# Designing an antibody Fv against a threonyl and alanyl tRNA synthetase/DHHA1 domain protein

A surface that mixes acidic, basic and hydrophobic side chains poses a placement problem: a group that suits one residue may repel its neighbor. Such a surface runs across the strands and loops of this target, a threonyl and alanyl tRNA synthetase/DHHA1 domain protein from Acidobacteriota.

Target sequence: MTFNSVVTDIRLESRTGLVGTWLMSLDHTEFLPGSTGILEAVTRSGTRLEIPVTSVITDDDGVTWHVVEKPLAAGTDVTGRTG

Starting Fv: VH: EVQLVESGGGLVQPGGSLRLSCAASGFTIRDYLMNWVRQAPGKGLEWVGEISIYRRPPTTHYAESVKGRFTISRDDSKNSLYLQMNSLKTEDTAVYYCARQPRISILGYNDDLYKAPWGQGTTVTVSS VL: DIVMTQTPLSLSVTPGQPASISCKSSQSVELSEDFKFLNWVLQKPGQSPQRLIYEISNRDSGVPDRFSGSGSGTDFTLKISRVEAEDVGVYYCMQFYSPFTFGQGTKLEIK

A model of the two together, with the target as the first chain:
Amino acid sequence: MTFNSVVTDIRLESRTGLVGTWLMSLDHTEFLPGSTGILEAVTRSGTRLEIPVTSVITDDDGVTWHVVEKPLAAGTDVTGRTG
Amino acid sequence: EVQLVESGGGLVQPGGSLRLSCAASGFTIRDYLMNWVRQAPGKGLEWVGEISIYRRPPTTHYAESVKGRFTISRDDSKNSLYLQMNSLKTEDTAVYYCARQPRISILGYNDDLYKAPWGQGTTVTVSS
Amino acid sequence: DIVMTQTPLSLSVTPGQPASISCKSSQSVELSEDFKFLNWVLQKPGQSPQRLIYEISNRDSGVPDRFSGSGSGTDFTLKISRVEAEDVGVYYCMQFYSPFTFGQGTKLEIK
């Protein structure tokens, strides 16, 4: 499944060495809790990125967080592909 | 208003133990990676350790100087952070601060989202 | 660990004169052009630290516009265009790309 969205927030969940595990929220998501997939984006400098979503979690307020190692700035347009 | 209030400091002998608390208000500690930072008398700021969010059990990391002796825990239901200090040494004498991980957001957020509150600190003195 | 090196460690400034503090990191504290993990913190005498500048160049709420931050990569600067008596204290740069590390601090005093 493919969908378009915008990054709304990011949070640092944890670290392993210098590698952060980041949480990203989207204004719309077709990812289900426990699923994986890809977020595609173009950075402000024009670089195309594929960002693996390694997990999806829901917090106590019902927000869906996409777990990634490479966060995108809030306001970034993304295309999601659920796996 | 976002606040962090540290407590539990005091005078303790070398080899002793002490448990520090940090009560948060004005925000939900559950959603933030949290840190302890200390400042020895007349010295600069030194990071002590951090605790992750959402994981069960949480992931923790410590400065080498305290690893194995200090343990960070959190109780999200009480909006509180803790530092258990064991096998205390004179060089652990410091003011201890809890500190929220600063948020990163450059789009659509006002200045209040970037505040990284510091508490007033709690003083630990380790001496014979 | 990312080492933060501040210079000078001490400044004595006549009121109304400018001051400049350098901070160098042992590696980049930026992630792409979007994320800047470098803050400046001021500790006034007898007080706890307080954030002054966030993400290299943004003044915190209530911070006068005589304070400015700049820099990129590994080199950062805090400037005070006209030092006032209330500016005395110890200034720290800090990074939060990895577990926090701080510069040694720069003590600002009035001549």
């Amino acid at each position: 499944m493919t969908f378009n969205s915008v990054v709304t927030d990011i949070r640092l969940e944890s670290r392993t060495g210098l590698v952060g595990t980041w949480l990203m929220s989207l204004d719309h998501t077709e990812f289900l809790p426990g699923s994986t997939g890809i977020l595609e984006a173009v950075t402000r400098s024009g670089t195309r990125l594929e960002i693996p979503v390694t997990s999806v979690i829901t917090d106590d307020d019902g927000v869906t967080w996409h777990v990634v190692e490479k966060p995108l700035a809030a306001g970034t347009d993304v295309t999601g592909r659920t796996g | 208003e976002v606040q962090l209030v540290e407590s539990g400091g005091g005078l303790v002998q070398p080899g002793g133990s002490l448990r520090l608390s940090c009560a948060a208000s004005g925000f939900t500690i559950r959603d933030y990676l949290m840190n302890w930072v200390r400042q020895a008398p007349g010295k600069g700021l030194e990071w002590v350790g951090e605790i992750s969010i959402y994981r069960r059990p949480p992931t923790t990391h410590y400065a080498e100087s305290v690893k194995g002796r200090f343990t960070i825990s959190r109780d999200d239901s009480k909006n509180s952070l803790y530092l258990q200090m064991n096998s205390l040494k004179t060089e652990d004498t410091a003011v201890y601060y809890c500190a929220r991980q600063p948020r990163i957001s450059i789009l659509g957020y006002n200045d209040d989202l970037y505040k990284a509150p510091w508490g007033q600190g709690t003083t630990v003195t380790v001496s014979s | 660990d990312i080492v933060m090196t501040q210079t000078p460690l001490s400044l004595s400034v006549t009121p109304g004169q400018p001051a400049s503090i350098s901070c160098k990191s042992s590696q980049s504290v930026e992630l792409s052009e979007d994320f800047k993990f470098l803050n400046w913190v001021l500790q006034k005498p007898g007080q706890s630290p307080q954030r002054l500048i966030y993400e290299i160049s943004n003044r915190d709420s209530g911070v006068p516009d005589r304070f400015s931050g700049s820099g990129s990569g590994t080199d950062f600067t805090l400037k005070i265009s006209r030092v006032e008596a209330e500016d005395v204290g110890v200034y720290y740069c800090m990074q939060f790309y990895s577990p926090f590390t701080f510069g040694q601090g720069t003590k600002l005093e009035i001549k």

Binder residues carry H: (heavy chain) or L: (light chain), target residues have no prefix, and numbering is sequential along each chain. All structures and binding changes here are computed predictions, not laboratory measurements.

The starting Fv is the first lead. Its heavy chain covers the target stretch from D9 to R15, while CDR-L1 lies against W22 and P71 to A73. Each mutant is made from the current lead and compared with it.

1. H:S52Y, in CDR-H2, is predicted to bind far worse. The serine sits against S14, whereas the tyrosine mutant cannot be placed reliably on the target. There is probably too little room here for an aromatic ring.

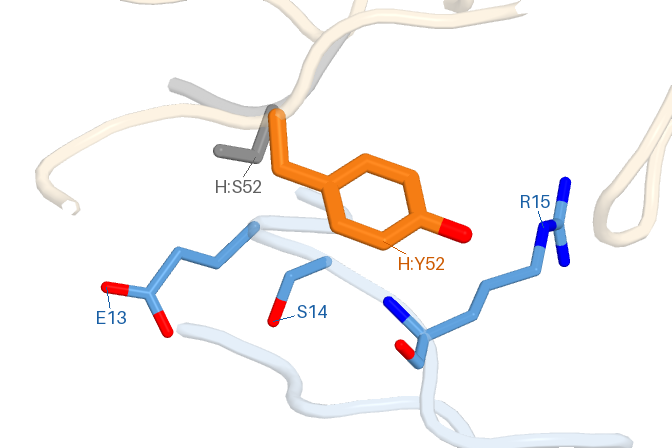
H:S52Y is overlaid on the earlier pose near E13, S14 and R15, with the old side chain gray, the new one orange and target residues blue. The close-ups each come from a single predicted structure, whose polar contacts are dashed; some don't hold up in repeat predictions, and the text doesn't count them.

2. Together, H:L33R, H:E50W and L:E33L are predicted to be severely damaging. In the lead, H:L33 of CDR-H1 meets L12, H:E50 of CDR-H2 forms a salt bridge with R15, and L:E33 grazes S45. The mutant has no dependable pose. Placing charge against a leucine and removing an arginine's partner are both plausible causes.

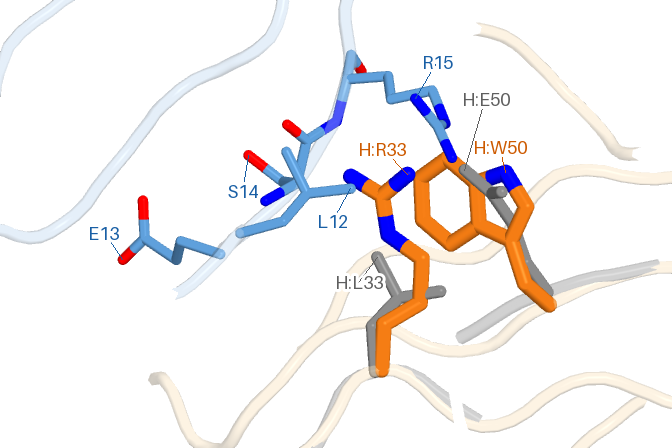
H:L33R and H:E50W are overlaid on the earlier pose beside L12 to R15.

3. H:Q101E, in CDR-H3, is predicted to be advantageous and gives the new lead. Glutamate keeps glutamine's shape and its contact with L12, while adding a salt bridge to R15. H:L33 also gains contact with S14. The added ion pair appears to outweigh R15's lost packing with H:H61 and its lost hydrogen bonds to the backbones of L:Y97 and L:S98.

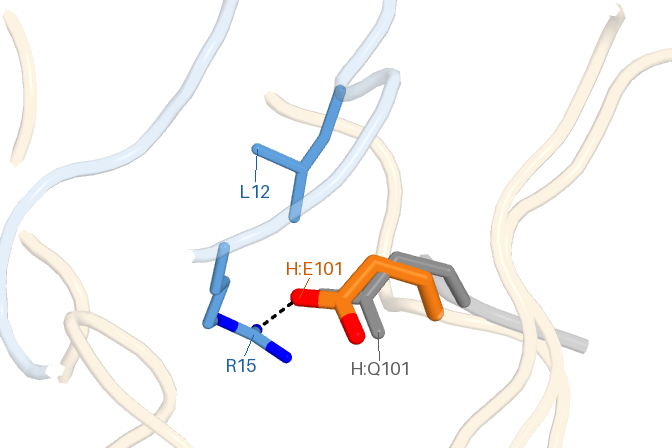
H:Q101E is shown with L12 and R15.

4. With H:L33P, the Fv is predicted to bind much worse. Leucine covers L12 and S14, and no convincing complex emerges with proline. Its shorter reach and constrained backbone may both disturb the fit of CDR-H1.

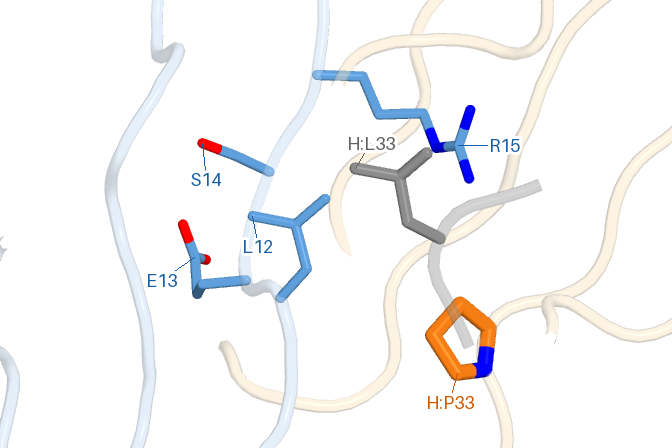
H:L33P is shown beside L12 to R15.

5. The mutant combining H:E101D, H:L107N and L:Y97L is predicted to bind worse. Aspartate keeps the R15 salt bridge but, one methylene shorter, loses the packing with L12. H:N107 only brushes A74, where leucine packs, and L:L97 remains marginal near R15. Reduced hydrophobic contact may explain the result, though no mutation is isolated.

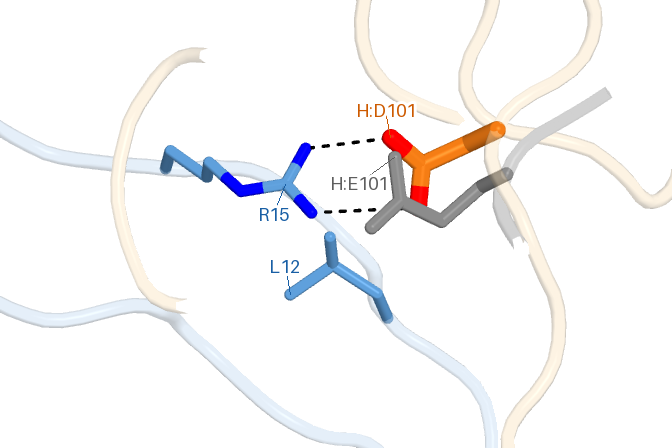
H:E101D is shown with L12 and R15.

6. H:E101N is predicted to be damaging. Asparagine offers R15 a hydrogen bond in place of the salt bridge and gives up L12. Alongside glutamine and aspartate, this suggests that the position benefits from both length and negative charge.

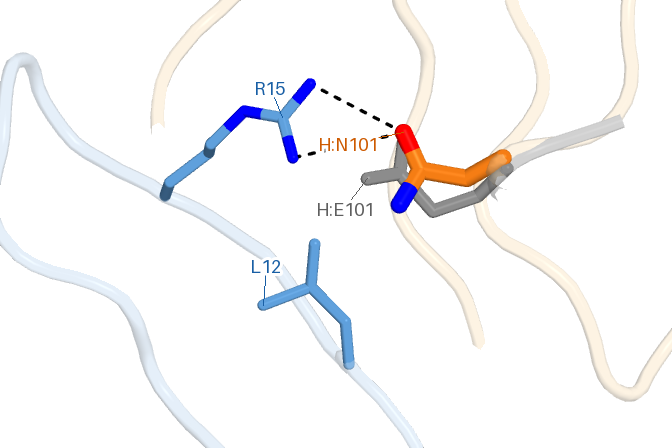
H:E101N appears beside L12 and R15.

7. H:L33H, L:F37V and L:F100Q are jointly predicted to be highly damaging. The lead has H:L33 against L12 and S14, L:F37 against W22, and L:F100 at the fringe of R15. The mutant's placement is uncertain, so the loss of hydrophobic cover for L12 and W22 is only a likely explanation.

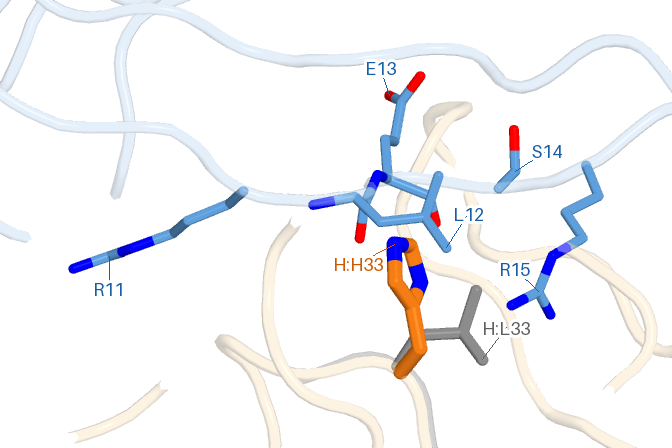
H:L33H is overlaid on the earlier pose along R11 to R15.

8. H:I106D, in CDR-H3, is predicted to be tolerated, with essentially no change, and the current lead stays. Isoleucine rests on A74, while aspartate finds no lasting partner. That small hydrophobic contact seems dispensable.

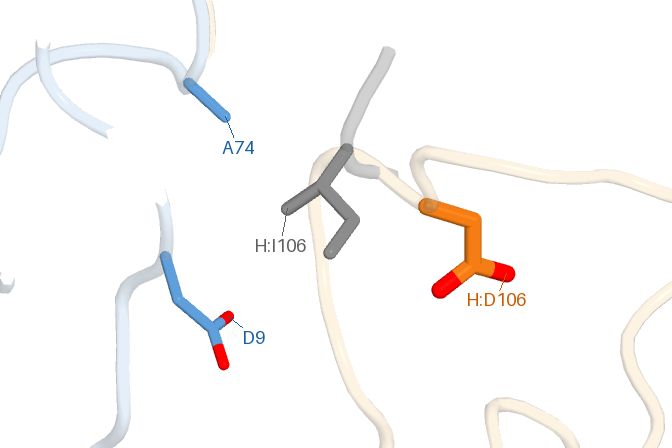
H:I106D is shown with D9 and A74.

9. A mutant carrying H:I53V, L:D34E and L:F100T is predicted to bind far worse. In CDR-H2, valine preserves the packing and backbone hydrogen bond with E13. In CDR-L1, the longer acid trades an R44 salt bridge and A73 contact for T43 packing and a hydrogen bond to the R44 backbone. L:T100 stays peripheral to R15. The lost ion pair may matter, but any of the three could contribute.

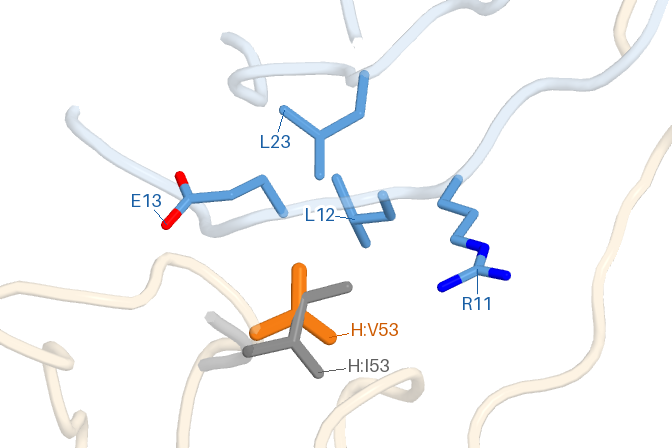
H:I53V is shown with R11, L12, E13 and L23.

10. Combining H:L33M, H:I53L and L:F100I is predicted to be very damaging. Methionine still covers L12 and S14, and L:I100 still skims R15, but H:L53 loses the backbone hydrogen bond to E13. The Fv shifts, breaking the salt bridges from H:R30 to D61 and L:D34 to R44. Even exchanges among hydrophobic residues can apparently upset the alignment.

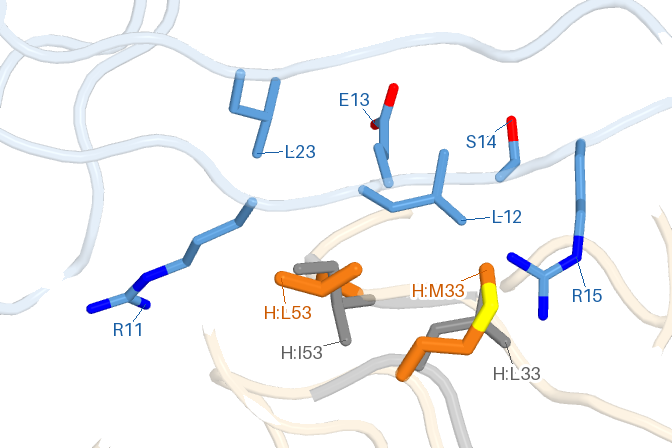
H:I53L and H:L33M are shown with R11 to R15 and L23.

11. With H:L33E, H:R55Y and H:E101V, the Fv is predicted to bind much worse. The mutations put an acid where leucine meets L12 and remove the charges that pair with E13 and R15. Each is chemically suspect, but without a trustworthy pose the new contacts are unknown.

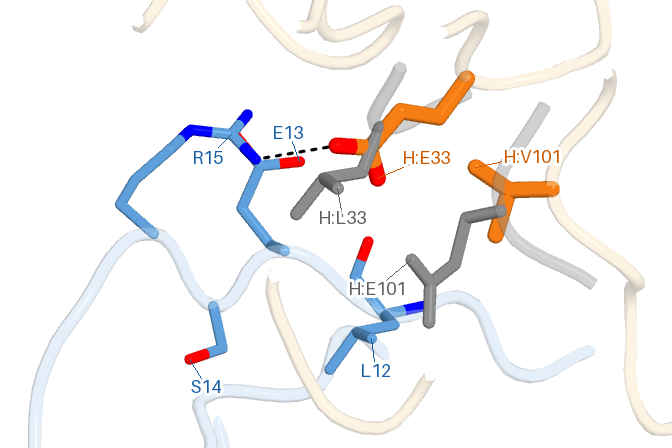
H:L33E and H:E101V are shown beside L12 to R15.

12. The mutant with H:L107A, H:L113E and L:Y97L is predicted to bind better and becomes the current lead. Alanine retains little of leucine's contact with A74, H:113 has no persistent partner before or after, and L:L97 only grazes R15. Nearby, H:R103 exchanges its D9 salt bridge for packing against R11. These contacts do not explain the gain.

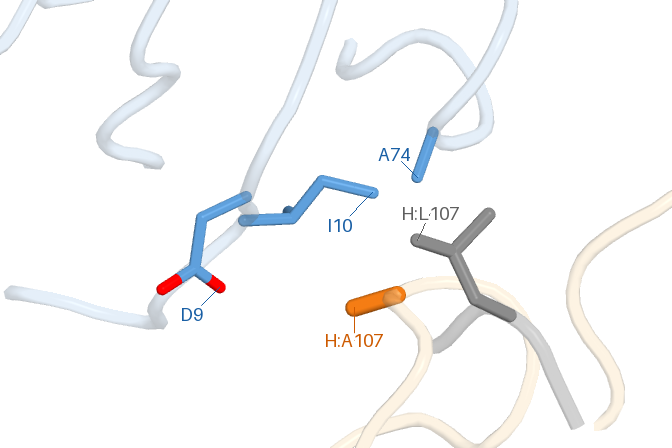
H:L107A is shown near D9, I10 and A74, with the old binder overlaid on the new pose.

13. H:R55Y alone is predicted to be damaging. This CDR-H2 arginine forms a salt bridge with E13. Tyrosine still lies against E13, and the loop's backbone offers it new hydrogen bonds, but the backbone pairing between H:I53 and E13 disappears. Neutral contacts seem an incomplete substitute for the ion pair.

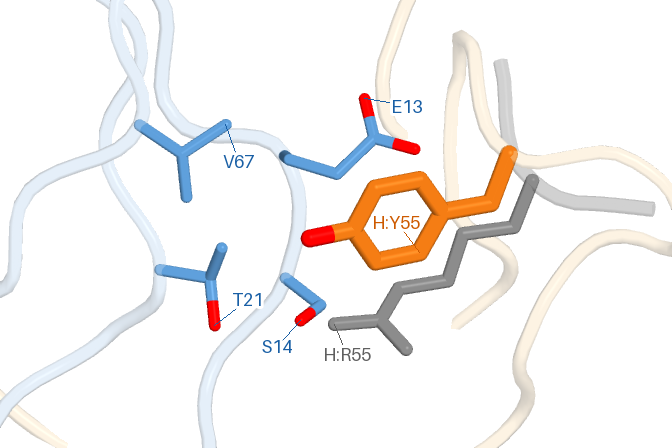
H:R55Y is shown with E13, S14, T21 and V67.

14. H:D31Q, H:E50S and H:I53R together are predicted to be severely damaging. The lead's two acids pair with R11 and R15 respectively, and its isoleucine lies against E13 and L23. No reliable complex emerges, perhaps because the binder grows more positive opposite two arginines.

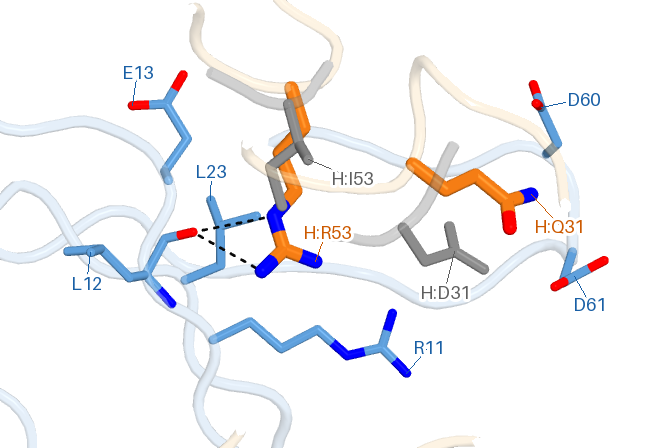
H:I53R and H:D31Q are shown with R11, E13, L23, D60 and D61.

15. H:I53R by itself is predicted to bind far worse. Arginine keeps isoleucine's contacts and even adds a salt bridge to E13, but neighboring H:Y54 loses its R11 hydrogen bond and L23 packing. Disturbing that tyrosine may cost more than the new contacts return.

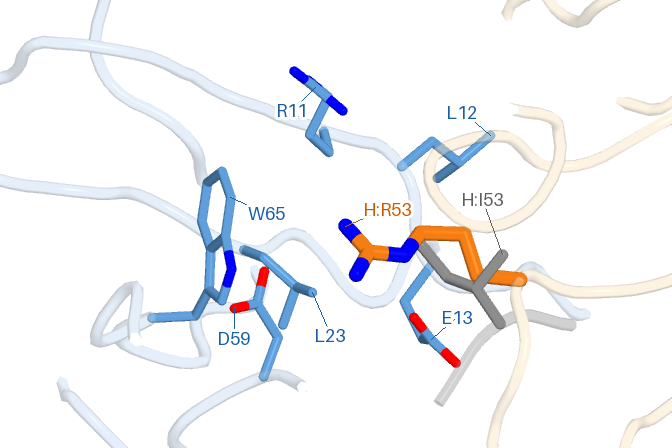
H:I53R is shown with R11, E13, L23, D59 and W65.

16. The combination of H:I106K, H:A107L and L:F100W is predicted to be advantageous and is carried forward. Restored H:L107 packs against A74 again, and the CDR-L3 tryptophan just reaches R15, where phenylalanine has no steady contact. Lysine replaces a marginal isoleucine but sits near the like-charged R44. Elsewhere, H:R30 gains packing with D60, L:L31 meets V19, and the L:E33 backbone hydrogen-bonds to R44. The benefit cannot be assigned to one mutation.

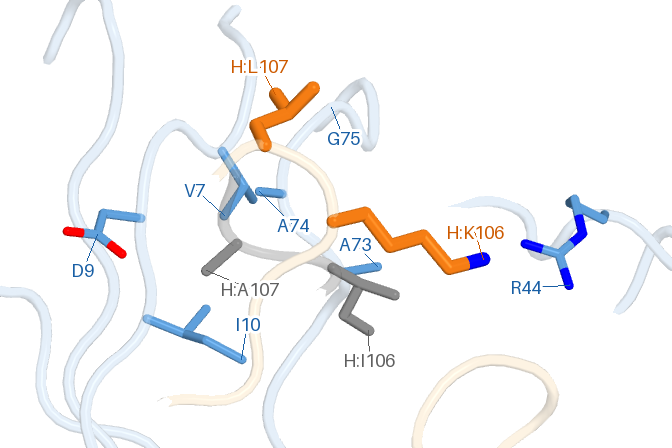
H:I106K and H:A107L are shown with D9, I10, R44, A73 and A74.

The best design overall carries H:Q101E, H:I106K, H:L113E, L:Y97L and L:F100W, and is predicted to bind far better than the starting Fv.

Final Fv: VH: EVQLVESGGGLVQPGGSLRLSCAASGFTIRDYLMNWVRQAPGKGLEWVGEISIYRRPPTTHYAESVKGRFTISRDDSKNSLYLQMNSLKTEDTAVYYCAREPRISKLGYNDDEYKAPWGQGTTVTVSS VL: DIVMTQTPLSLSVTPGQPASISCKSSQSVELSEDFKFLNWVLQKPGQSPQRLIYEISNRDSGVPDRFSGSGSGTDFTLKISRVEAEDVGVYYCMQFLSPWTFGQGTKLEIK

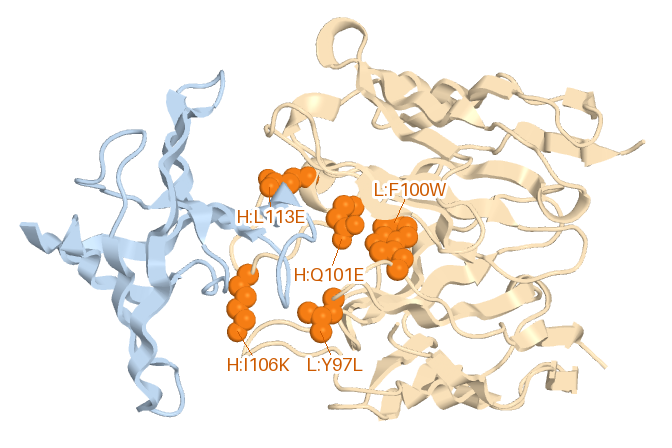
The final complex has the target pale blue, the binder pale orange and side chains that differ from the start as orange spheres.

The predictions favor a binder that matches the R11 to R15 stretch in both charge and shape. Single mutations support glutamate at H:101, long enough to meet L12 while pairing with R15, and arginine at H:55 opposite E13. They also favor small serine over tyrosine at H:52, isoleucine over arginine at H:53, and leucine over proline at H:33.

Evidence from combined mutations is less direct, but suggests keeping the acids H:D31, H:E50 and L:D34 opposite R11, R15 and R44, and aromatic L:F37 against W22. H:106 is more permissive and appears to accept either charge. The changes to avoid are those that crowd S14, strip a partner from E13 or R15, or disturb the H:I53 backbone pairing and the adjacent H:Y54.